# Fitting a Small Binder to a Greasy Groove with Charged Edges

The target is a DUF4442 domain-containing protein from Thalassomonas, and the binder is a minibinder, a small three-helix protein with one strand. Everything below, from the shapes of the complexes to the verdicts on binding, was computed, and none of it was measured in a laboratory.

Target sequence: MSAHSAKQPLTDKPIQTIKANSTAKLVNRLARLPAPFNNKLLSFVVGFKVPYVSTTGVRIRHLDHQRADFFIKNKRKSRNHLGGVHAVAAALLAESATGLLIAMNVPDTSVAVIKTMTFNFAKRQQGDMRAEASLTPEQIADIRGSEKGETLVKVALTDGTGREPIICEMLWAWVPKKRPQSPSE

Starting binder sequence: SDELDELFPYGKQITSKTEGGFFQAPLLLLKEAAKQTKNPKLKKELQKAYKSLAKAAKEFDKMQ

Backbone model:
Amino acid sequence: MSAHSAKQPLTDKPIQTIKANSTAKLVNRLARLPAPFNNKLLSFVVGFKVPYVSTTGVRIRHLDHQRADFFIKNKRKSRNHLGGVHAVAAALLAESATGLLIAMNVPDTSVAVIKTMTFNFAKRQQGDMRAEASLTPEQIADIRGSEKGETLVKVALTDGTGREPIICEMLWAWVPKKRPQSPSE
Amino acid sequence: SDELDELFPYGKQITSKTEGGFFQAPLLLLKEAAKQTKNPKLKKELQKAYKSLAKAAKEFDKMQ
């Protein structure tokens, strides 16, 4: 909790006082299951809704309002020639961690979208990949206080050797949901 | 080892502006890989993967 402020907290309102949105309520409900079922079920629900994600092996180790800790298994068999499997899978991993983290905080009247993303391929990736994303309390307050805005979600992509082969920046925005079009109009 | 590993060599940087929902990052890299490859079979496979993931991305957006 104090990774960005080692000296003292800036608020006397802890994270547990944050009103949960629909995404957070679902995540919290699933998190009450015993380990390892809670993380497995979360990963299955995401994979069920989007089959491509389930074939990449994205797994959720931790997800709350402040942190997302995701990882992807490097399954050589499932990565035939569907391409720069390490790079594409790493990109999916970073996006999933940052996107679900911001979705934990976005008002239900809004939706999260990517605005700008940057990938710098600094080193060769080895082994499994892990994404650790975080939001500060100030970022969370900004997200919750408006139906629109943008914020850079901090994310670190590390590989099986502990190095950071891909430097990633993910600028997310949240915008009001569009109203359903009425057929009687 | 693979032609695909050569498409994202050390020192390469990719930046994109978009206003899309989920899966925009993997779509970006699939598109870049398809542009870079000189292997027509691999290019076709990457384009098919792109199209399939783009369809899934649209379905995911409808669920939000």

The site poses a mixed chemical problem. Its floor is apolar: the target's helices offer A87, V88, A91 and L92, and a neighbouring strand adds M117, F119 and F121. Water is easily displaced from such a surface, but a charge buried there pays a price. Around the floor the chemistry changes. The acidic E95 sits at one side, the basic K123 and R124 lie in a loop at another, and the strand's backbone has hydrogen bonds to give.

The starting binder answers with three elements. Its strand 1 pairs backbone to backbone with the target's strand, its helix 2 lies over the apolar floor, and the loop between them carries F22 and F23. Which side chains suit each place?

## The floor under helix 2

Hypothetically, would E19I+L29K make this binder worse at binding the target or better? Much worse, by prediction. In the starting design, L29 sits on helix 2 and packs against the target's A87, V88, A91 and F121, while E19, in the loop after strand 1, only grazes V113 and I114. With both mutations in place the model can no longer settle on a reliable pose, so there are no new contacts to read. A likely reason is that K29 brings a positive charge to an apolar surface, though the pair was tried together and E19I may share the blame. The starting design remains the running best.

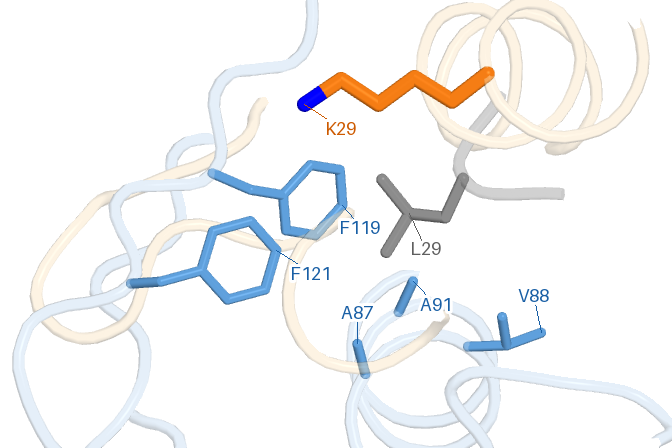
Close-up of L29K laid onto the earlier design's pose, with the old side chain in gray, the new one in orange and the target's A87, V88, A91, F119 and F121 in blue. Throughout, dashed lines are the polar contacts of just the one model drawn; some don't hold up in repeat predictions, and the text doesn't count them.

Would the Q24F+A25K variant outcompete the running best for the target? No, plausibly it would lose, and the predicted gap is large. Both residues open helix 2, and both use their backbones to hydrogen-bond with the target's E95. Q24 also packs on I114, and A25 nestles against A91, E95 and F119. Again the variant has no pose the model trusts. A lysine near E95 might sound attractive, since the charges are opposite, but it is far larger than alanine, and size is the probable obstacle. Q24F cannot be judged separately. Neither mutation is kept.

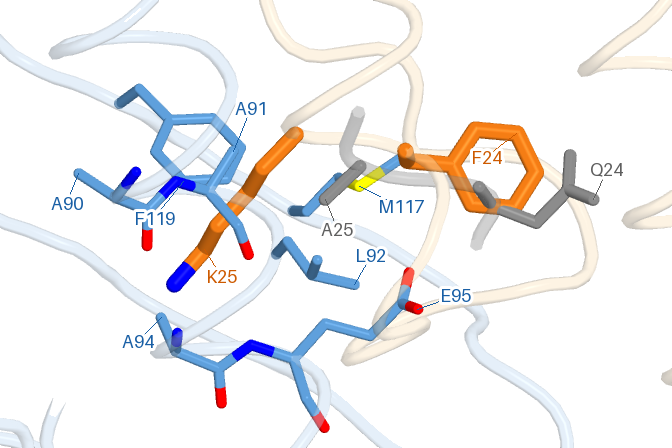
Close-up of Q24F and A25K laid onto the earlier design's pose, with the target's A90, A91, L92, A94, E95, M117 and F119.

How does L4W+L29M alter the way the binder recognises the target? Recognition improves, according to the prediction. On helix 1, L4 lightly touches the target's G84, and W4 touches V85 just as lightly. On helix 2, M29 still packs on A87, V88 and F121, exchanging A91 for F119, and nearby P26 picks up A91. Methionine is uncharged and apolar like leucine, which plausibly lets it keep this place on the floor. The gain belongs to the pair, since neither mutation was tested alone. Both W4 and M29 are carried forward in the new running best.

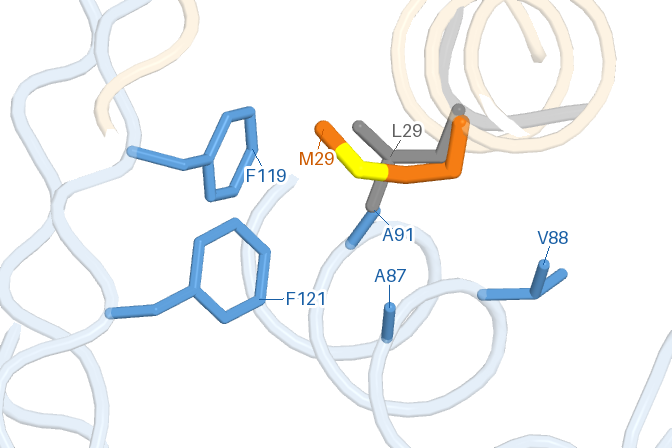
Close-up of L29M with the target's A87, V88, A91, F119 and F121.

## The basic loop and the start of helix 2

Consider Y10W+P26N. Does it raise, lower, or preserve binding to the target? The prediction is that it lowers it. Y10, in the loop before strand 1, packs on the target's A122, and W10 shifts to K123 and R124. P26, early in helix 2, packs on A91 and L92, whereas N26 keeps L92, loses A91 and meets Y52. The binder's D5 also gains contact with R124. So there are new contacts, yet a worse result. One possible reason is that asparagine is too polar for the apolar spot that proline fills, but the two mutations are not separated. The running best keeps Y10 and P26.

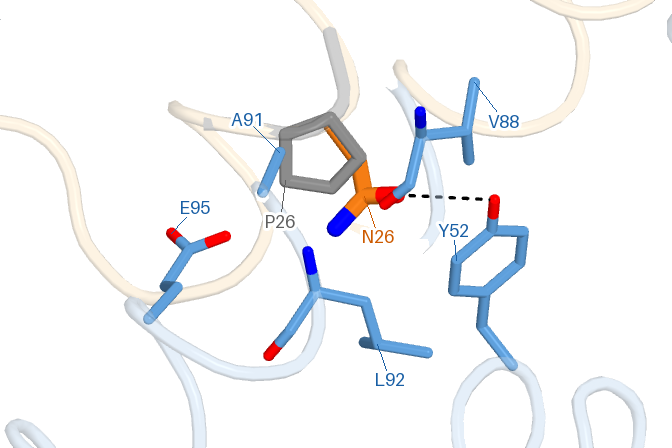
Close-up of P26N with the target's Y52, V88, A91, L92 and E95.

Hypothetically, would D2N+Y10E make this binder worse at binding the target or better? Better, the model predicts. D2, near the start of the chain, has no lasting contact with the target, and neither does N2. Y10 leaves A122, and E10 packs on K123 instead. D5 now reaches R124, while P26 gives up A91. The natural inference is charge: an acidic side chain suits a loop that carries K123 and R124. D2N came along, so its share is unknown. N2 and E10 join W4 and M29 in the new running best.

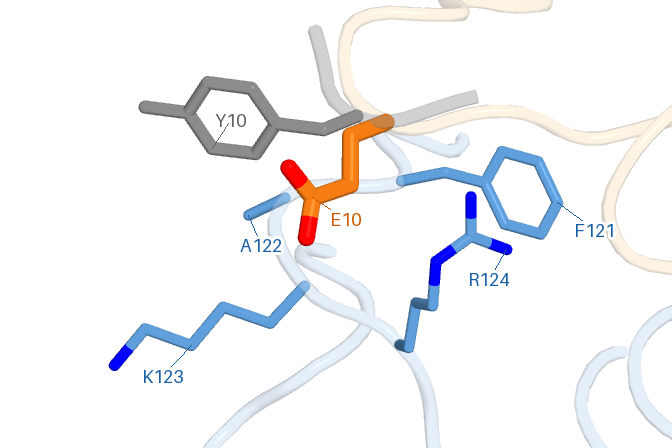
Close-up of Y10E with the target's F121, A122, K123 and R124.

## Helix 3 and the far end of helix 1

Would the L53M variant outcompete the running best for the target? Plausibly not; the two look evenly matched in the prediction. L53 lies on helix 3 and packs on the target's V50. M53 makes no lasting contact at all, and yet the ranking hardly moves. That suggests this contact contributes little. L53 stays.

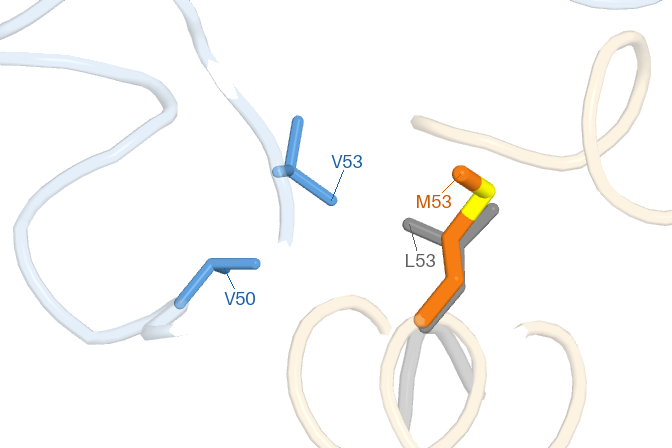
Close-up of L53M with the target's V50 and V53.

How does W4L+E10Y alter the way the binder recognises the target? Recognition worsens, again as a prediction. This trial restores the starting residues at two positions while leaving N2 and M29 alone. In the running best, W4 now packs on the target's G83, G84, V85 and V88, and its side chain hydrogen-bonds to the backbone of G84. L4 keeps only V85. Y10 still packs on K123, as E10 did, but without the negative charge. Elsewhere, Q64 lets go of V111. Tryptophan's larger surface is a plausible part of the story, though the trial shows only that W4 and E10 matter as a pair. Both remain.

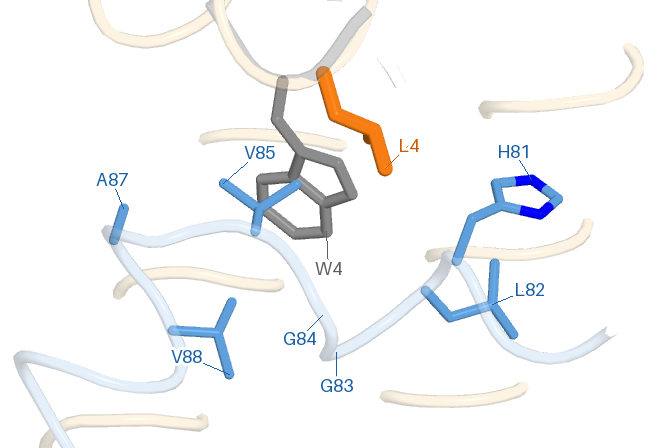
Close-up of W4L with the target's H81, L82, G83, G84, V85, A87 and V88.

## The tight corner and the aromatic loop

Consider A25N. Does it raise, lower, or preserve binding to the target? It lowers it, and by a wide margin in the prediction. This time A25 changes alone. The alanine packs on the target's A91, E95 and F119, and its backbone hydrogen-bonds to E95; with N25 the model finds no dependable pose. Asparagine has no charge, but like lysine it is bigger than alanine, so limited space remains the simplest inference. A25 is retained.

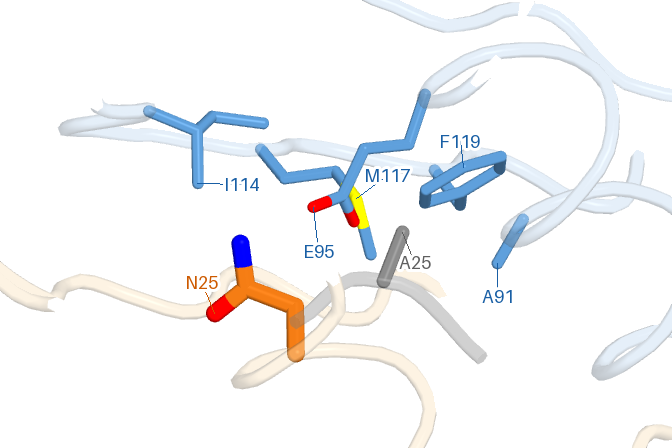
Close-up of A25N with the target's A91, E95, I114, M117 and F119.

Hypothetically, would S1G+F23L make this binder worse at binding the target or better? Neither better nor worse, as far as the prediction can tell. Residue 1 has no lasting contact before or after. In the loop ahead of helix 2, F23 packs on the target's V50 and L92, while L23 moves to Y52; the backbone hydrogen bond to E95 survives. W4 gains H86 and F22 loses G99. Leucine is also apolar, which may be enough here. The running best keeps S1 and F23.

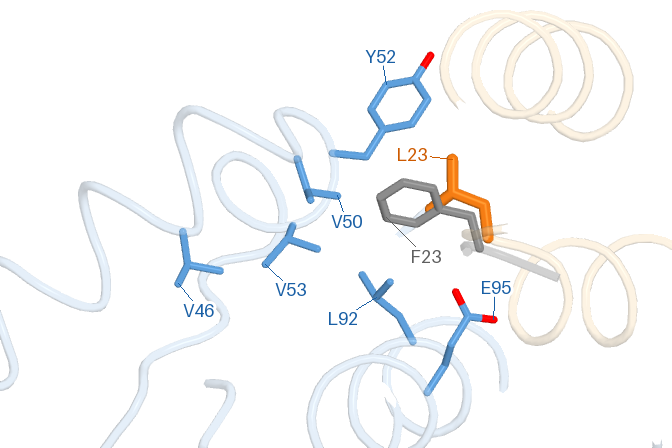
Close-up of F23L with the target's V46, V50, Y52, V53, L92 and E95.

## Strand against strand

Would the P9T+I14Q variant outcompete the running best for the target? No, plausibly it would lose, with a large predicted drop. On strand 1, I14 pairs its backbone with the target's F119 and lays its side chain on F121. Q14 keeps the pairing but not the side-chain packing. Residue 9 brushes F121 either way. F8 gains V85 and P26 gains A91, but E10 loses K123. The probable cost is a polar side chain where an apolar one met an aromatic ring, although P9T cannot be excluded. P9 and I14 stay.

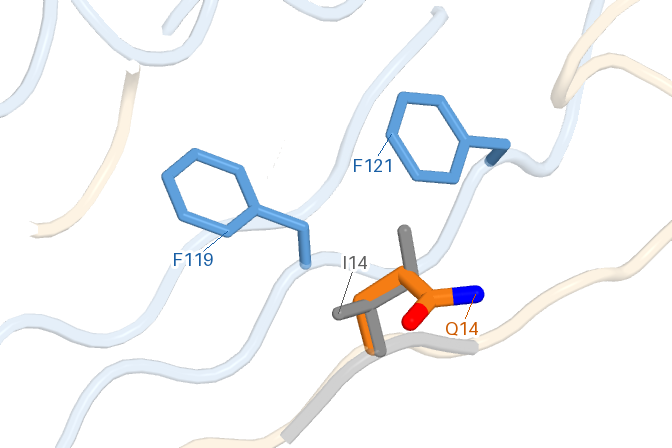
Close-up of I14Q with the target's F119 and F121.

How does S1H+S16V alter the way the binder recognises the target? Recognition worsens in the prediction. At position 16, on strand 1, nothing visible changes: valine, like serine, packs on the target's M117 and pairs with its backbone. H1 makes no lasting contact. The differences lie elsewhere. T15 loses its hydrogen bond to T118, Q24 its backbone hydrogen bond to E95, and F22 its contact with G99, while T18 gains K115 and P26 gains A91. Those lost hydrogen bonds may account for the result, but why they go is not clear. S1 and S16 remain.

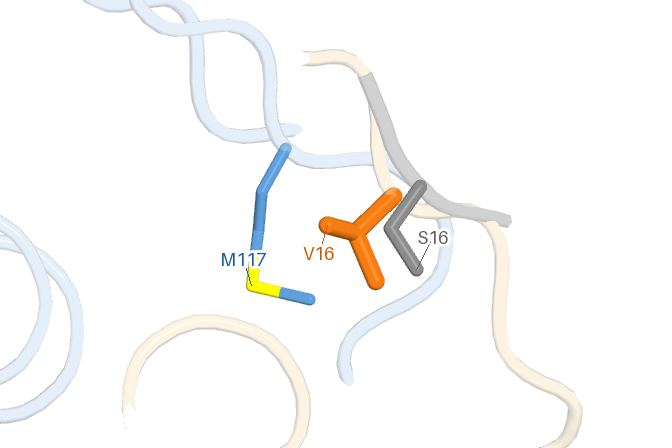
Close-up of S16V with the target's M117.

## Back to helix 3

Consider L42E+E59W. Does it raise, lower, or preserve binding to the target? The prediction is a steep fall. Both residues are on helix 3. L42 lightly touches the target's L82, and E42 touches H81 instead. E59 has no lasting contact, whereas W59 packs on K49 and V50. E10, F23 and P26 also gain A122, E95 and A91 respectively. Against that, D5 loses R124, T15 loses its hydrogen bond to T118, and F22 loses G99. These exchanges do not obviously explain so large a drop, and the two mutations cannot be told apart. Neither is adopted.

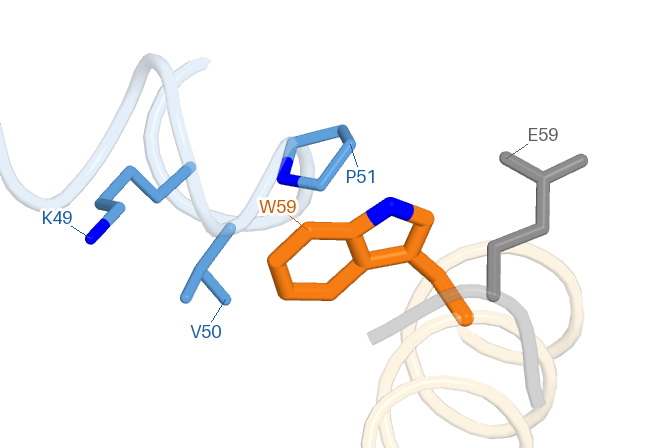
Close-up of E59W with the target's K49, V50 and P51.

## Helix 2 once more

Hypothetically, would A25F make this binder worse at binding the target or better? Much worse, in the model's estimate. F25 is apolar and does pack, on the target's A91, M117 and F119. But the backbone hydrogen bonds from residues 24 and 25 to E95 both disappear, and S16 and L28 lose M117, with only P26 gaining A91. Here bulk is tested without charge or polarity, which supports the inference that this corner has room for little more than alanine. A25 stays.

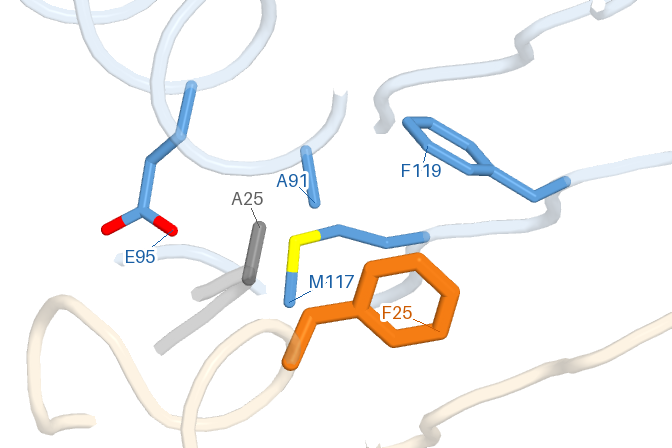
Close-up of A25F with the target's A91, E95, M117 and F119.

Would the L30Y variant outcompete the running best for the target? Yes, plausibly it would, by prediction. L30, on helix 2, packs on the target's V88. Y30 keeps V88 and adds Y52, and on helix 3 F60 now packs on V46. D5 loses R124, but the balance is still favourable. The larger aromatic side chain probably helps by covering more of the surface. Since this mutation stands alone, the predicted gain is its own. Y30 joins N2, W4, E10 and M29 in the new running best.

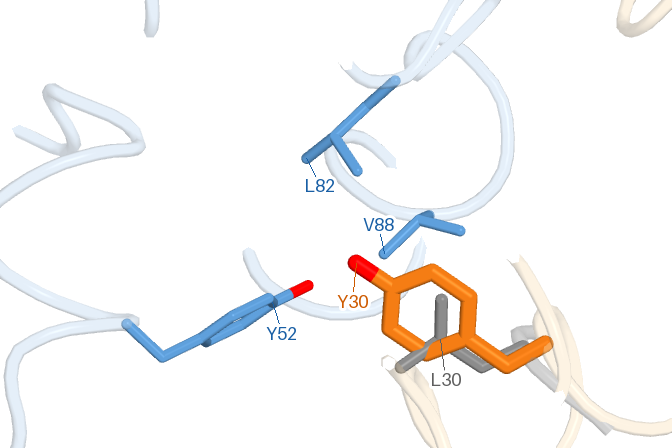
Close-up of L30Y with the target's Y52, L82 and V88.

How does L28F+E45Q alter the way the binder recognises the target? Recognition worsens, the prediction says. L28, on helix 2, packs on the target's M117, and F28 holds M117 and adds F119. I14 gains F119 too, while A25 trades F119 for M117. Residue 45, on helix 3, has no lasting contact in either form. The contacts do not explain the loss; if anything, they look richer. L28 and E45 stay.

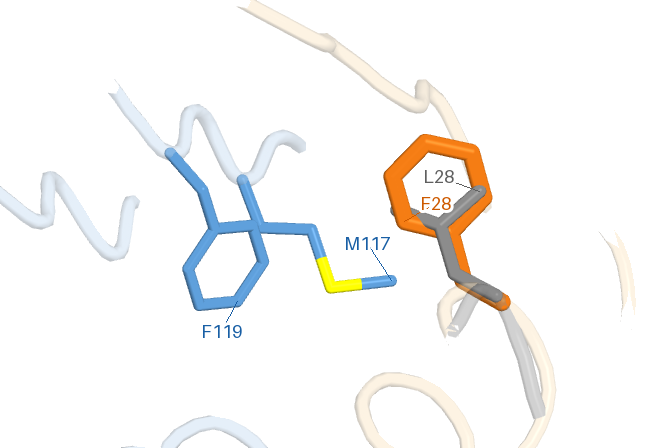
Close-up of L28F with the target's M117 and F119.

## The finished interface

The overall best is therefore the design carrying D2N, L4W, Y10E, L29M and L30Y. It is predicted to bind far better than the starting design, and the model is confident of its interface, in which D5 forms a salt bridge with the target's R124.

Final binder sequence: SNEWDELFPEGKQITSKTEGGFFQAPLLMYKEAAKQTKNPKLKKELQKAYKSLAKAAKEFDKMQ

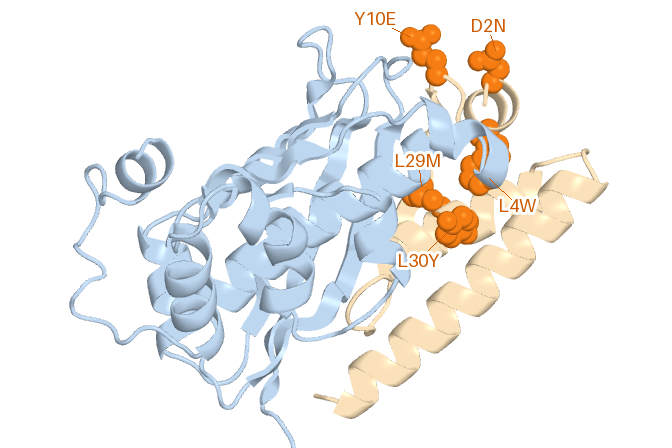
The whole final complex, with the target in pale blue, the binder in pale orange and the side chains that differ from the start as orange spheres.

## What this target wants from a binder

The predictions favor an apolar helix 2 over the target's A87, V88, A91 and F121. Position 29 does well with methionine and seems a poor place for lysine, though both were tried with partners. Position 30 favors tyrosine, which reaches Y52 as well as V88, and this is the clearest single gain. Position 25 should stay alanine: lysine, asparagine and phenylalanine are all predicted to be much worse there, the last two without any accompanying mutation.

Strand 1 should keep its backbone pairing with the target's strand, and an apolar side chain at position 14 looks valuable against F121. Pairing alone does not guarantee success, since the variants at positions 14 and 16 preserve it and still fall behind.

At the edges, the predictions favor acid facing base: E10 near K123, and D5 near R124. W4 appears useful beside the target's L82 to V88 stretch, but its benefit was never separated from that of its partners. Positions 23 and 53 seem more forgiving of a change from one apolar side chain to another.

What to avoid, then, is bulk at position 25, charge on the apolar floor, and the assumption that more contacts mean better binding. Several variants gain contacts and are still predicted to lose.